Side-chain replacements in a minibinder against a helix-turn-helix domain protein

The site on this helix-turn-helix domain protein posed a problem of mixed chemistry. Its helices presented leucine, isoleucine, valine and proline, which are best shielded from water, while the adjoining loops offered polar side chains and backbone groups that need hydrogen-bond partners. An 84-residue minibinder had to accommodate both kinds of surface.

Target sequence: MRKASENIRAILAENIRNFRHKKNFSQEELAEKCGLHRTYIGSVERGERNVTLSTLEVLASTLGVSVPELLSKDARP

Starting binder sequence: SEAEQESIILLLEIGQSVRDAEDPGIKAKYLALMNEFYSRFKSIMRLVNGAKSPEERNRHEARLRDLNAEHARRLQAIKEEAAQ

A model of the two together, with the target as the first chain:
Amino acid sequence: MRKASENIRAILAENIRNFRHKKNFSQEELAEKCGLHRTYIGSVERGERNVTLSTLEVLASTLGVSVPELLSKDARP
Amino acid sequence: SEAEQESIILLLEIGQSVRDAEDPGIKAKYLALMNEFYSRFKSIMRLVNGAKSPEERNRHEARLRDLNAEHARRLQAIKEEAAQ
Repeated sequence: MRKASENIRAILAENIRNFRHKKNFSQEELAEKCGLHRTYIGSVERGERNVTLSTLEVLASTLGVSVPELLSKDARP
Repeated sequence: SEAEQESIILLLEIGQSVRDAEDPGIKAKYLALMNEFYSRFKSIMRLVNGAKSPEERNRHEARLRDLNAEHARRLQAIKEEAAQ
């Protein structure tokens, strides 16, 4: 049985990846703009890490969305 | 911390409920819950991150656990209303 946290990591990973692609950022470019390490971004996008609220806020700001939007797979236009 | 991760999970769950809701009244209730929870979550996390001792941090994390429990109950209540 999969744990709920593993499912949520996958959802967040997909959302970060999708918003990053919408901005045409590589993982390295996103990391640089966030002040995070590229390998950290990679691990988050593979669903391998939980994130803190602070990290979510930096990612959302950099990607031009709110934190709730970053956690929402299908934000209505 | 474990409490912070629970808060993030809950925020995502409430957001999923907003997206899945078709009834505008129910959707508005979920959205209001999400906005209130997120606002309170941010405020408590500023206190957690600014804590000057483990004891102070524990007090604020206890508040976060209480916030999580409260909003999880309110989420469930909205889900039960939507199922009627």

Every structure and every effect on binding described here was computed, and none was measured.

In the starting design, the binder's first helix laid Ile8, Ile9, Leu11 and Leu12 against a surface that included target Ile8, Ile11, Leu56 and Leu71. Binder Glu4 and Gln5 hydrogen-bonded to the target backbone at one end, and Arg19 met the target's C-terminal loop at the other. From the binder's second helix, Met34 and Tyr38 covered target Pro68, while Phe41 and Met45 covered target Leu53. Each trial applied replacements to the running best and was compared with it.

Trial 1 made R19K, which left predicted affinity about the same. Binder Arg19 had rested against target Ser72, Lys73 and Asp74, whereas the lysine kept the positive charge but packed only against Lys73. The arginine's broader contact apparently added little, and the starting design remained the running best.

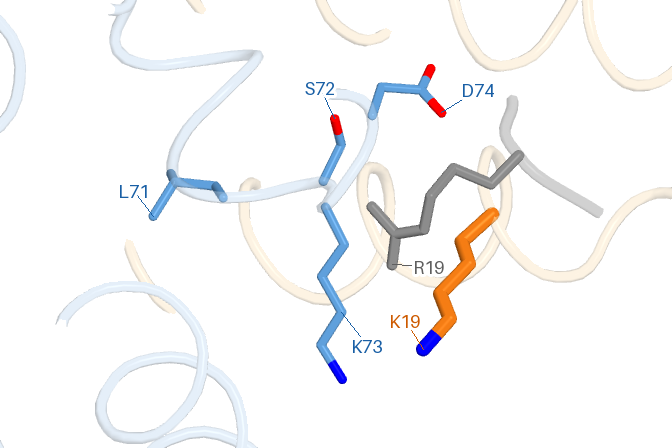
R19K, with the old side chain in gray, the new one in orange, and target Leu71, Ser72, Lys73 and Asp74 in blue. Dashes in these pictures mark polar contacts in a single prediction; the text follows the consensus of the predictions, so the two can differ.

Trial 2 combined L11Y with F41H and was predicted to impair binding severely. Binder Leu11 had covered target Leu71, and binder Phe41 target Leu53, but the variant could not be placed reliably on the target. A bulky tyrosine may have crowded the first site, or a more polar histidine may have suited the second poorly.

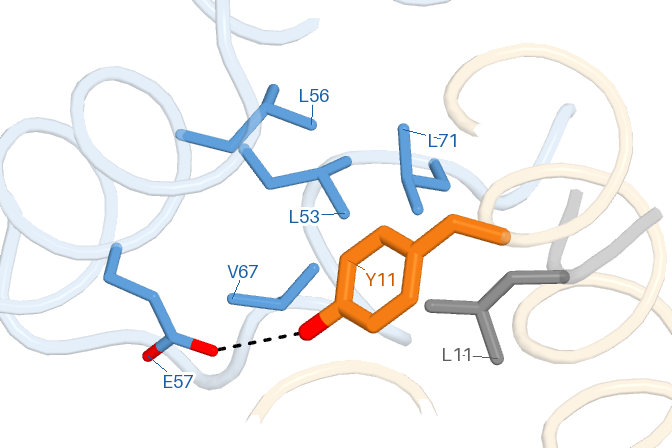
L11Y with target Leu53, Leu56, Glu57, Val67 and Leu71.

In trial 3, G15A was expected to make little difference to affinity. Binder Gly15, in the first helix, had no lasting contact, and the added methyl group reached target Leu71 and Ser72. There was evidently room for it, but with no clear benefit the replacement was set aside.

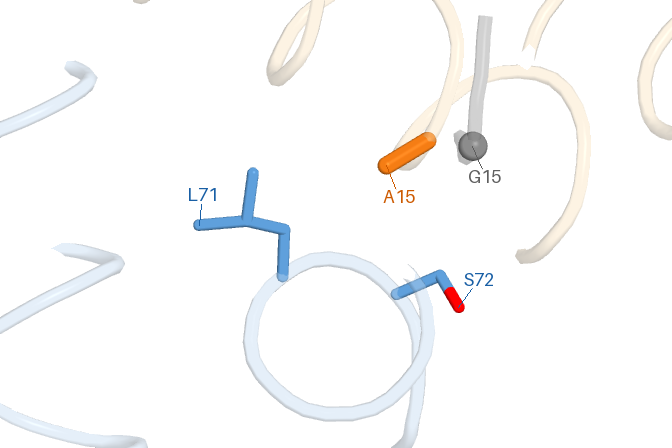
G15A beside target Leu71 and Ser72.

Trial 4 paired I8L with R19K, and predicted affinity was higher. Binder Ile8 had touched target Thr52 and Leu56, and the leucine kept Leu56. Binder Lys19 now hydrogen-bonded to the backbone of target Lys73. Elsewhere, binder Ile9 gained target Ala4 and binder Met34 lost target Pro68. Since R19K alone had been neutral, the gain presumably came from the differently branched leucine or from the two replacements acting together. Both entered the running best.

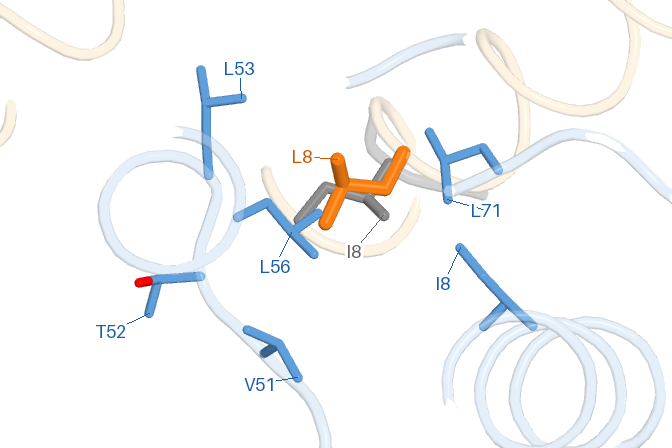
Binder I8L among target Ile8, Val51, Thr52, Leu53, Leu56 and Leu71.

Trial 5 made L12G, which was predicted to improve binding. Binder Leu12 had packed against target Ile8 and Ile11, while the glycine only grazed target Leu71 and Ser72. Its neighbours on the first helix gained contacts, however: binder Leu8 with target Leu71, binder Leu11 with target Pro68, and binder Gln16 with target Ser72. Glycine usually destabilizes a helix, but removing the side chain may have let this one settle more snugly against the target. Gly12 was carried forward.

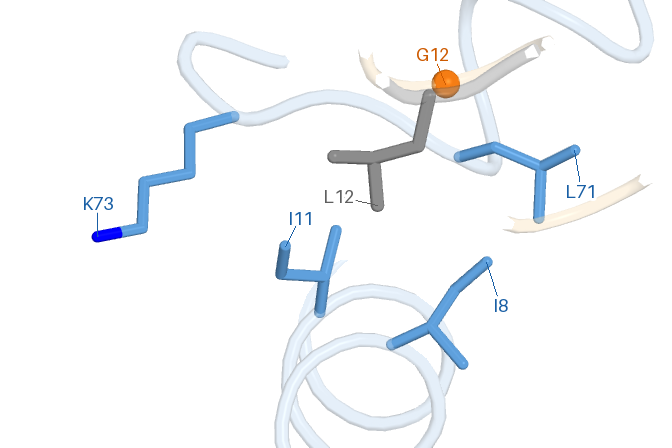
L12G with target Ile8, Ile11, Leu71 and Lys73.

Trial 6 brought together L8I and G15A, a pair expected to enhance affinity. Binder Leu8 had by then lain against target Leu53, Leu56 and Leu71, and the restored isoleucine exchanged Leu53 for Thr52. Where binder Gly15 had skimmed target Ser72, alanine packed against target Pro68, which binder Leu11 gave up. The methyl group may have become more useful once position 12 was small, although its effect could not be separated from that of L8I. Both were kept, so the running best differed from the start by L12G, G15A and R19K.

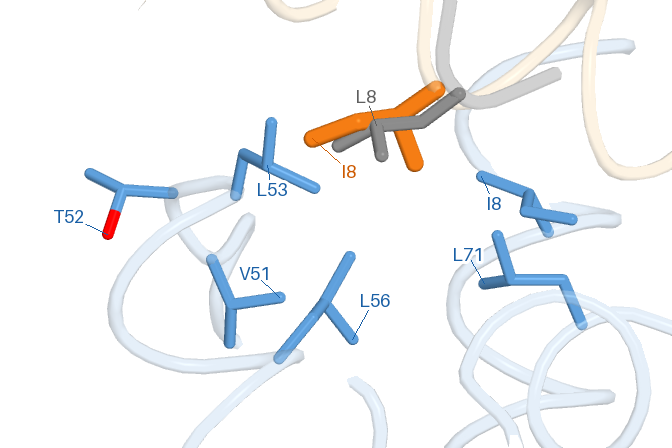
Binder L8I among target Ile8, Val51, Thr52, Leu53, Leu56 and Leu71.

With I8F and L11E in trial 7, predicted affinity was far lower. Binder Ile8 and Leu11 had shared target Leu71, and the isoleucine also met target Thr52 and Leu56. No dependable arrangement of the complex emerged, leaving the new contacts unknown. An oversized ring and a charge on nonpolar surface were both plausible causes.

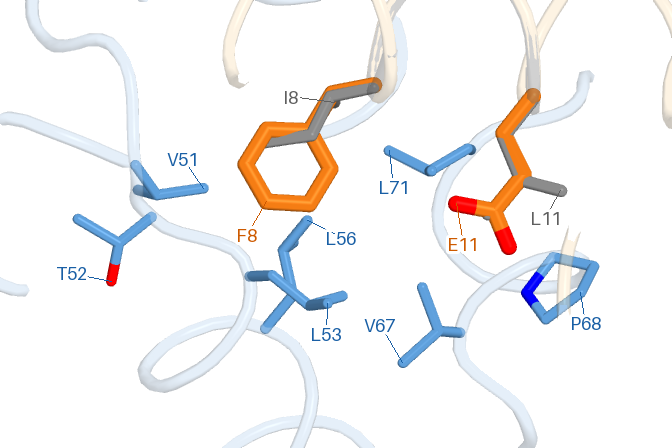
I8F and L11E laid onto the earlier design's pose, with target Thr52, Leu53, Leu56, Pro68 and Leu71.

Trial 8 introduced E4A and Q5N, with essentially no change in predicted affinity. Binder Glu4 had packed against target Thr52 and hydrogen-bonded to the backbone of Leu53, and alanine did neither. The shorter amide at binder position 5 still reached target Asn50. The lost hydrogen bond may have been worth little because water competes well at an interface's rim. Neither replacement was kept.

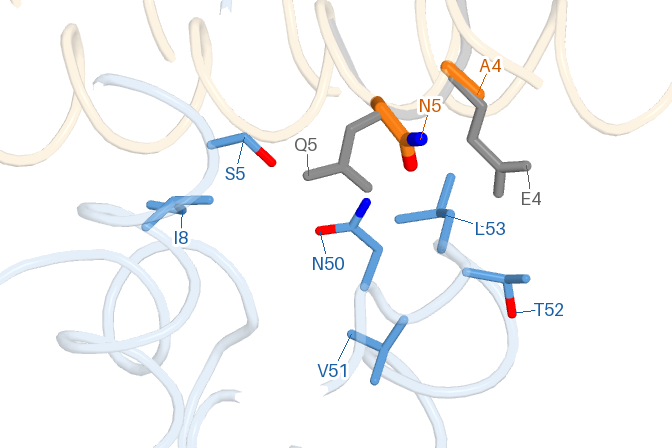
E4A and Q5N near target Ser5, Asn50, Val51, Thr52 and Leu53.

Trial 9 made A15Y and Q16L, which were expected to reduce affinity greatly. The tyrosine kept the alanine's contact with target Pro68 and extended to Glu69 and Ser72. Binder Gln16 had packed against target Ser72 and Lys73 and hydrogen-bonded to the Lys73 backbone, whereas leucine, whose side chain cannot form such a bond, only brushed them. Binder Ile8 also lost target Thr52, and binder Lys19 no longer packed against target Ser72. The ring may have displaced the helix, the polar link may have been missed, or both.

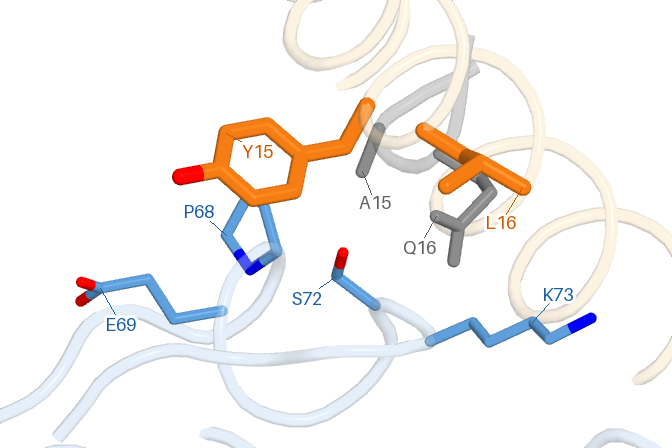
A15Y and Q16L with target Pro68, Glu69, Ser72 and Lys73.

Trial 10 joined G12I to K19Y and was predicted to impair binding markedly. The isoleucine packed against target Ile8 and Leu71, which glycine had hardly reached, but binder Ile8, Ile9 and Ala15 lost target Leu71, Ala4 and Pro68, respectively. Binder Lys19 had hydrogen-bonded to target Ser72 and the backbone of Lys73 and Asp74, while tyrosine lay against the latter two and bonded only to Asp74. New contacts from binder Ala15 and Gln16 did not make up the difference. The shifts fitted the idea that bulk at position 12 unseats the helix, though losing the lysine could have mattered as much.

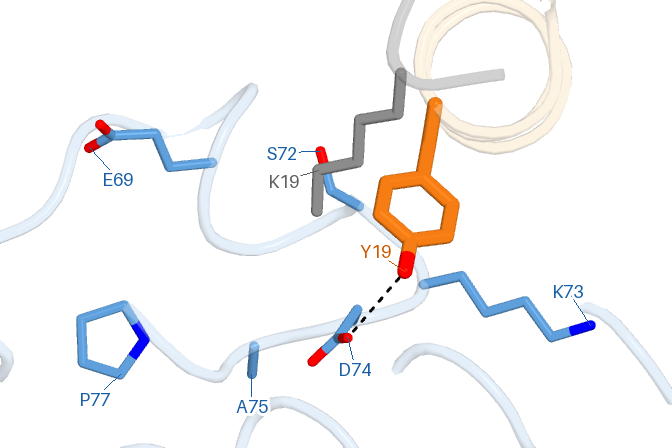
K19Y near target Glu69, Ser72, Lys73, Asp74, Ala75 and Pro77.

In trial 11, L11E and F41I gave lower predicted affinity. The glutamate still lay against target Leu71, bringing a charge to a hydrophobic contact, and the isoleucine scarcely reached target Leu53, which the phenylalanine ring had covered. Binder Tyr38 gained a hydrogen bond to target Glu57 but left target Pro68. Poorer nonpolar coverage at either replaced position could explain the result.

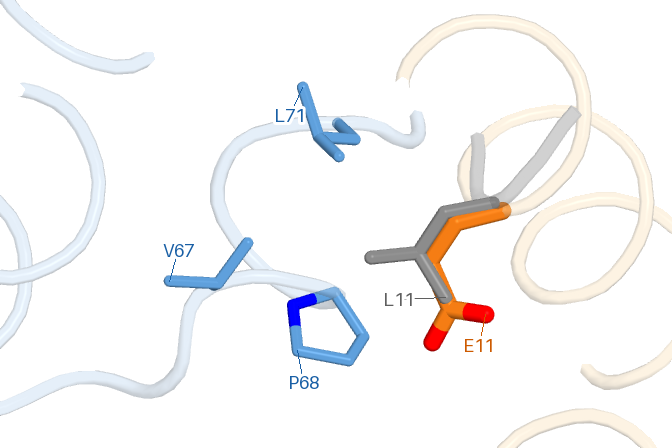
L11E beside target Val67, Pro68 and Leu71.

Trial 12 made E6D and K42R, and predicted binding stayed about level. Binder Glu6 had only glanced off target Met1, and the shorter aspartate made no persistent contact. On the binder's second helix, Arg42 stayed as loosely associated with target Leu53 and Glu57 as the lysine had been, while binder Tyr38 hydrogen-bonded to Glu57. Both replacements preserved charge at the periphery, which probably explained their small effect.

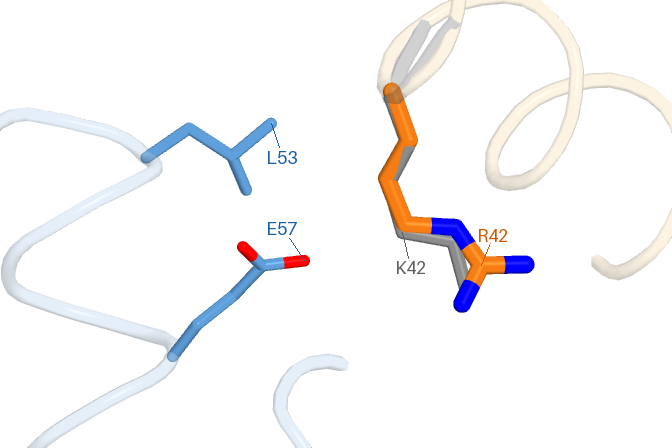
K42R with target Leu53 and Glu57.

Trial 13 made K42R alone and was not expected to alter affinity appreciably. Here the arginine did pack against target Glu57, and the hydrogen bond from binder Tyr38 to that glutamate appeared again. Bringing opposite charges together gave no evident advantage, perhaps because both were already well hydrated.

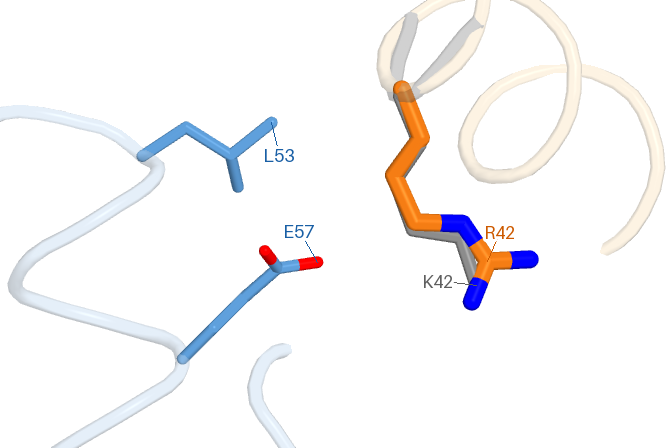
K42R beside target Leu53 and Glu57.

Trial 14, K42F, also left predicted affinity roughly unchanged. The ring packed against target Leu53 and Glu57, where the lysine had made only marginal contact, and binder Tyr38 again bonded to Glu57. Position 42 thus seemed to accept a charged or an aromatic side chain without profiting from the extra contact. The running best kept its lysine.

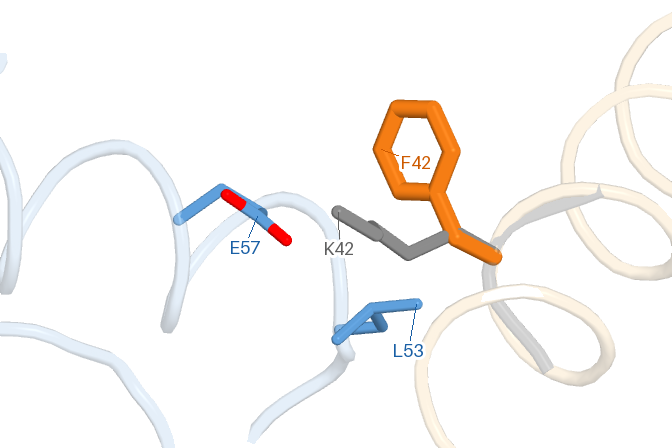
K42F with target Leu53 and Glu57.

Trial 15 combined E4K and M45V, which were predicted to leave binding much as it was. The lysine lost the glutamate's contacts with target Thr52 and Leu53, and binder Ile8 also drew away from Thr52. Valine preserved the methionine's packing against target Leu53, which binder Lys42 now joined. A smaller hydrophobic group at position 45 appeared sufficient in this setting, but neither replacement was adopted.

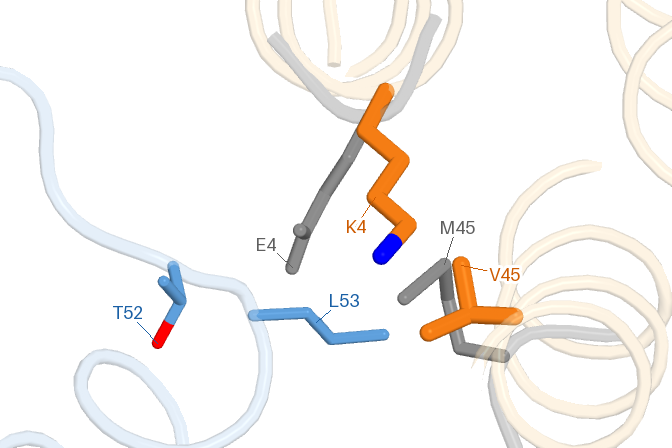
E4K and M45V near target Thr52 and Leu53.

In trial 16, Q5R and Q16R were expected to reduce affinity. Binder Gln5 had rested on target Asn50, and binder Gln16 had hydrogen-bonded to the backbone of target Lys73. Both arginines made only faint contacts, and binder Lys19 lost its packing and hydrogen bond with target Ser72. The longer, charged side chains may have fitted these loops less well, though their separate effects were unresolved.

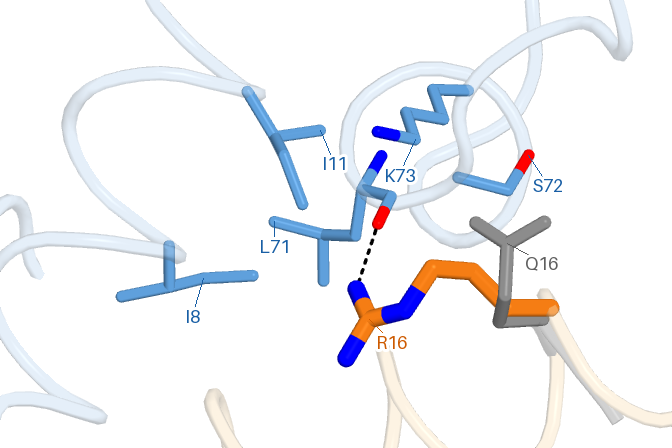
Q16R with target Ile8, Ile11, Leu71, Ser72 and Lys73.

Trial 17 paired E4S with F41Y, and predicted affinity was lower. Serine gave up the glutamate's contacts with target Thr52 and Leu53, binder Ile8 lost Thr52, and tyrosine sat against target Leu53 as phenylalanine had. Similar losses had been tolerated in trial 15, so the contacts alone did not explain the decline. The added hydroxyl beside a leucine was a possible cause, but F41Y was not tested alone.

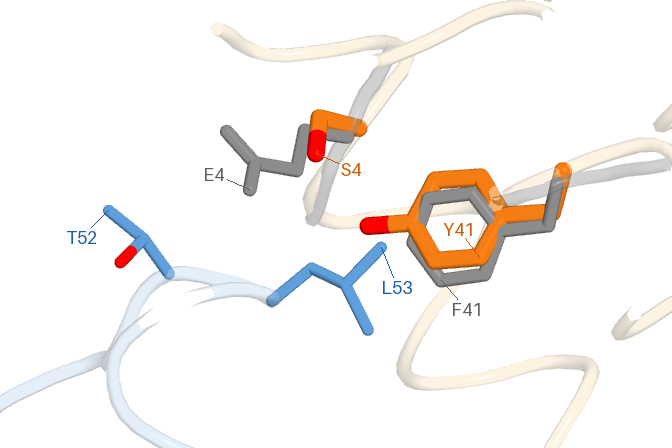
E4S and F41Y near target Thr52 and Leu53.

Trial 18 made Q5E, with no appreciable effect on predicted binding. Binder Gln5 had packed against target Asn50, and the glutamate hydrogen-bonded to target Ser5 and Asn50. The cost of stripping water from a carboxylate may have offset the new bonds, and the glutamine stayed.

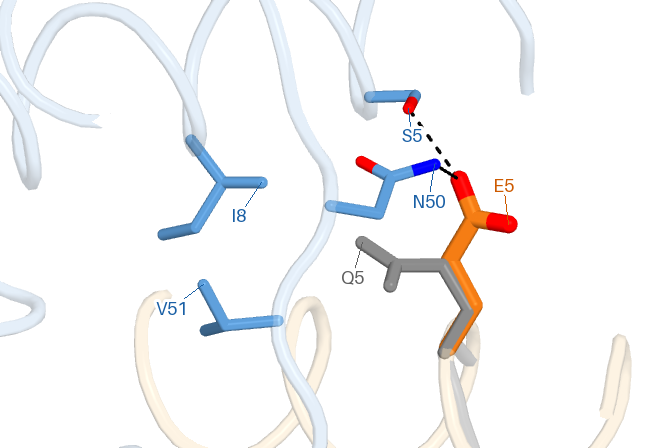
Q5E among target Ser5, Ile8, Asn50 and Val51.

Trial 19 introduced I8Q and M34Y, which were predicted to impair binding heavily. Binder Ile8 had sat among target Thr52, Leu56 and Leu71, and binder Met34 against target Pro68. The variant's placement was too uncertain to assign contacts. A polar amide among leucines, or a rigid ring in place of flexible methionine, could each have disrupted the fit.

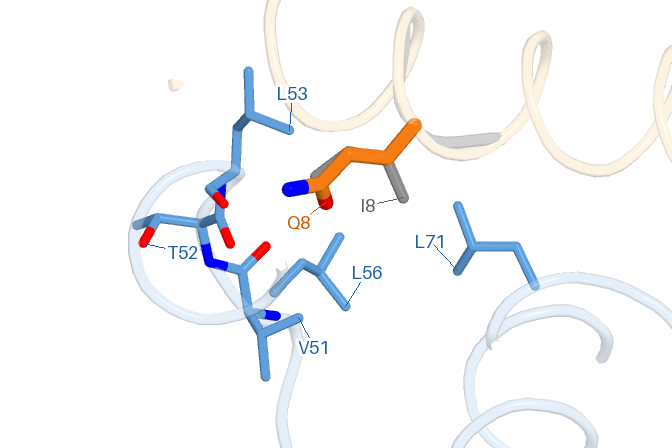
I8Q laid onto the earlier design's pose, with target Val51, Thr52, Leu53, Leu56 and Leu71.

The best design overall came from trial 6 and carried L12G, G15A and R19K. Its interface was modelled with confidence, and its predicted affinity was far higher than that of the start.

Final binder sequence: SEAEQESIILLGEIAQSVKDAEDPGIKAKYLALMNEFYSRFKSIMRLVNGAKSPEERNRHEARLRDLNAEHARRLQAIKEEAAQ

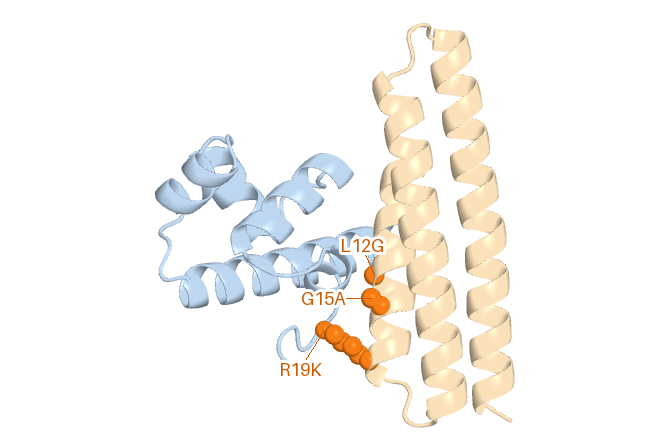
The whole final complex, with the target in pale blue, the binder in pale orange and the side chains that differ from the start as orange spheres.

The predictions favored a hydrophobic core in which binder Ile8 and Leu11 covered the patch around target Leu56 and Leu71, with binder Ile9 against the target's N-terminal helix. Binder Met34 and Tyr38 lay over target Pro68, and binder Phe41 and Met45 over target Leu53. Leucine also served at position 8, and valine was tolerated at 45. Small residues were favored where the first helix passed the target, with glycine at 12, the only replacement to help on its own, and alanine at 15. Binder Gln16 and Lys19 supplied hydrogen bonds to the target loop from Ser72 to Asp74. Binder positions 4, 5, 6 and 42 accepted some variation, but added contacts at 5 and 42 brought no predicted gain.

The predictions disfavored designs with aromatic or polar residues at binder positions 8 and 11, bulk at 12 or 15, tyrosine at 19 or 34, or substitutes for Gln16 or Phe41. Those warnings came mostly from paired replacements, so each was less certain for a single position. Overall, the predictions favored aliphatic side chains that seated the first helix on the target's leucines, enough clearance for it to lie there, and polar partners for the neighbouring loop.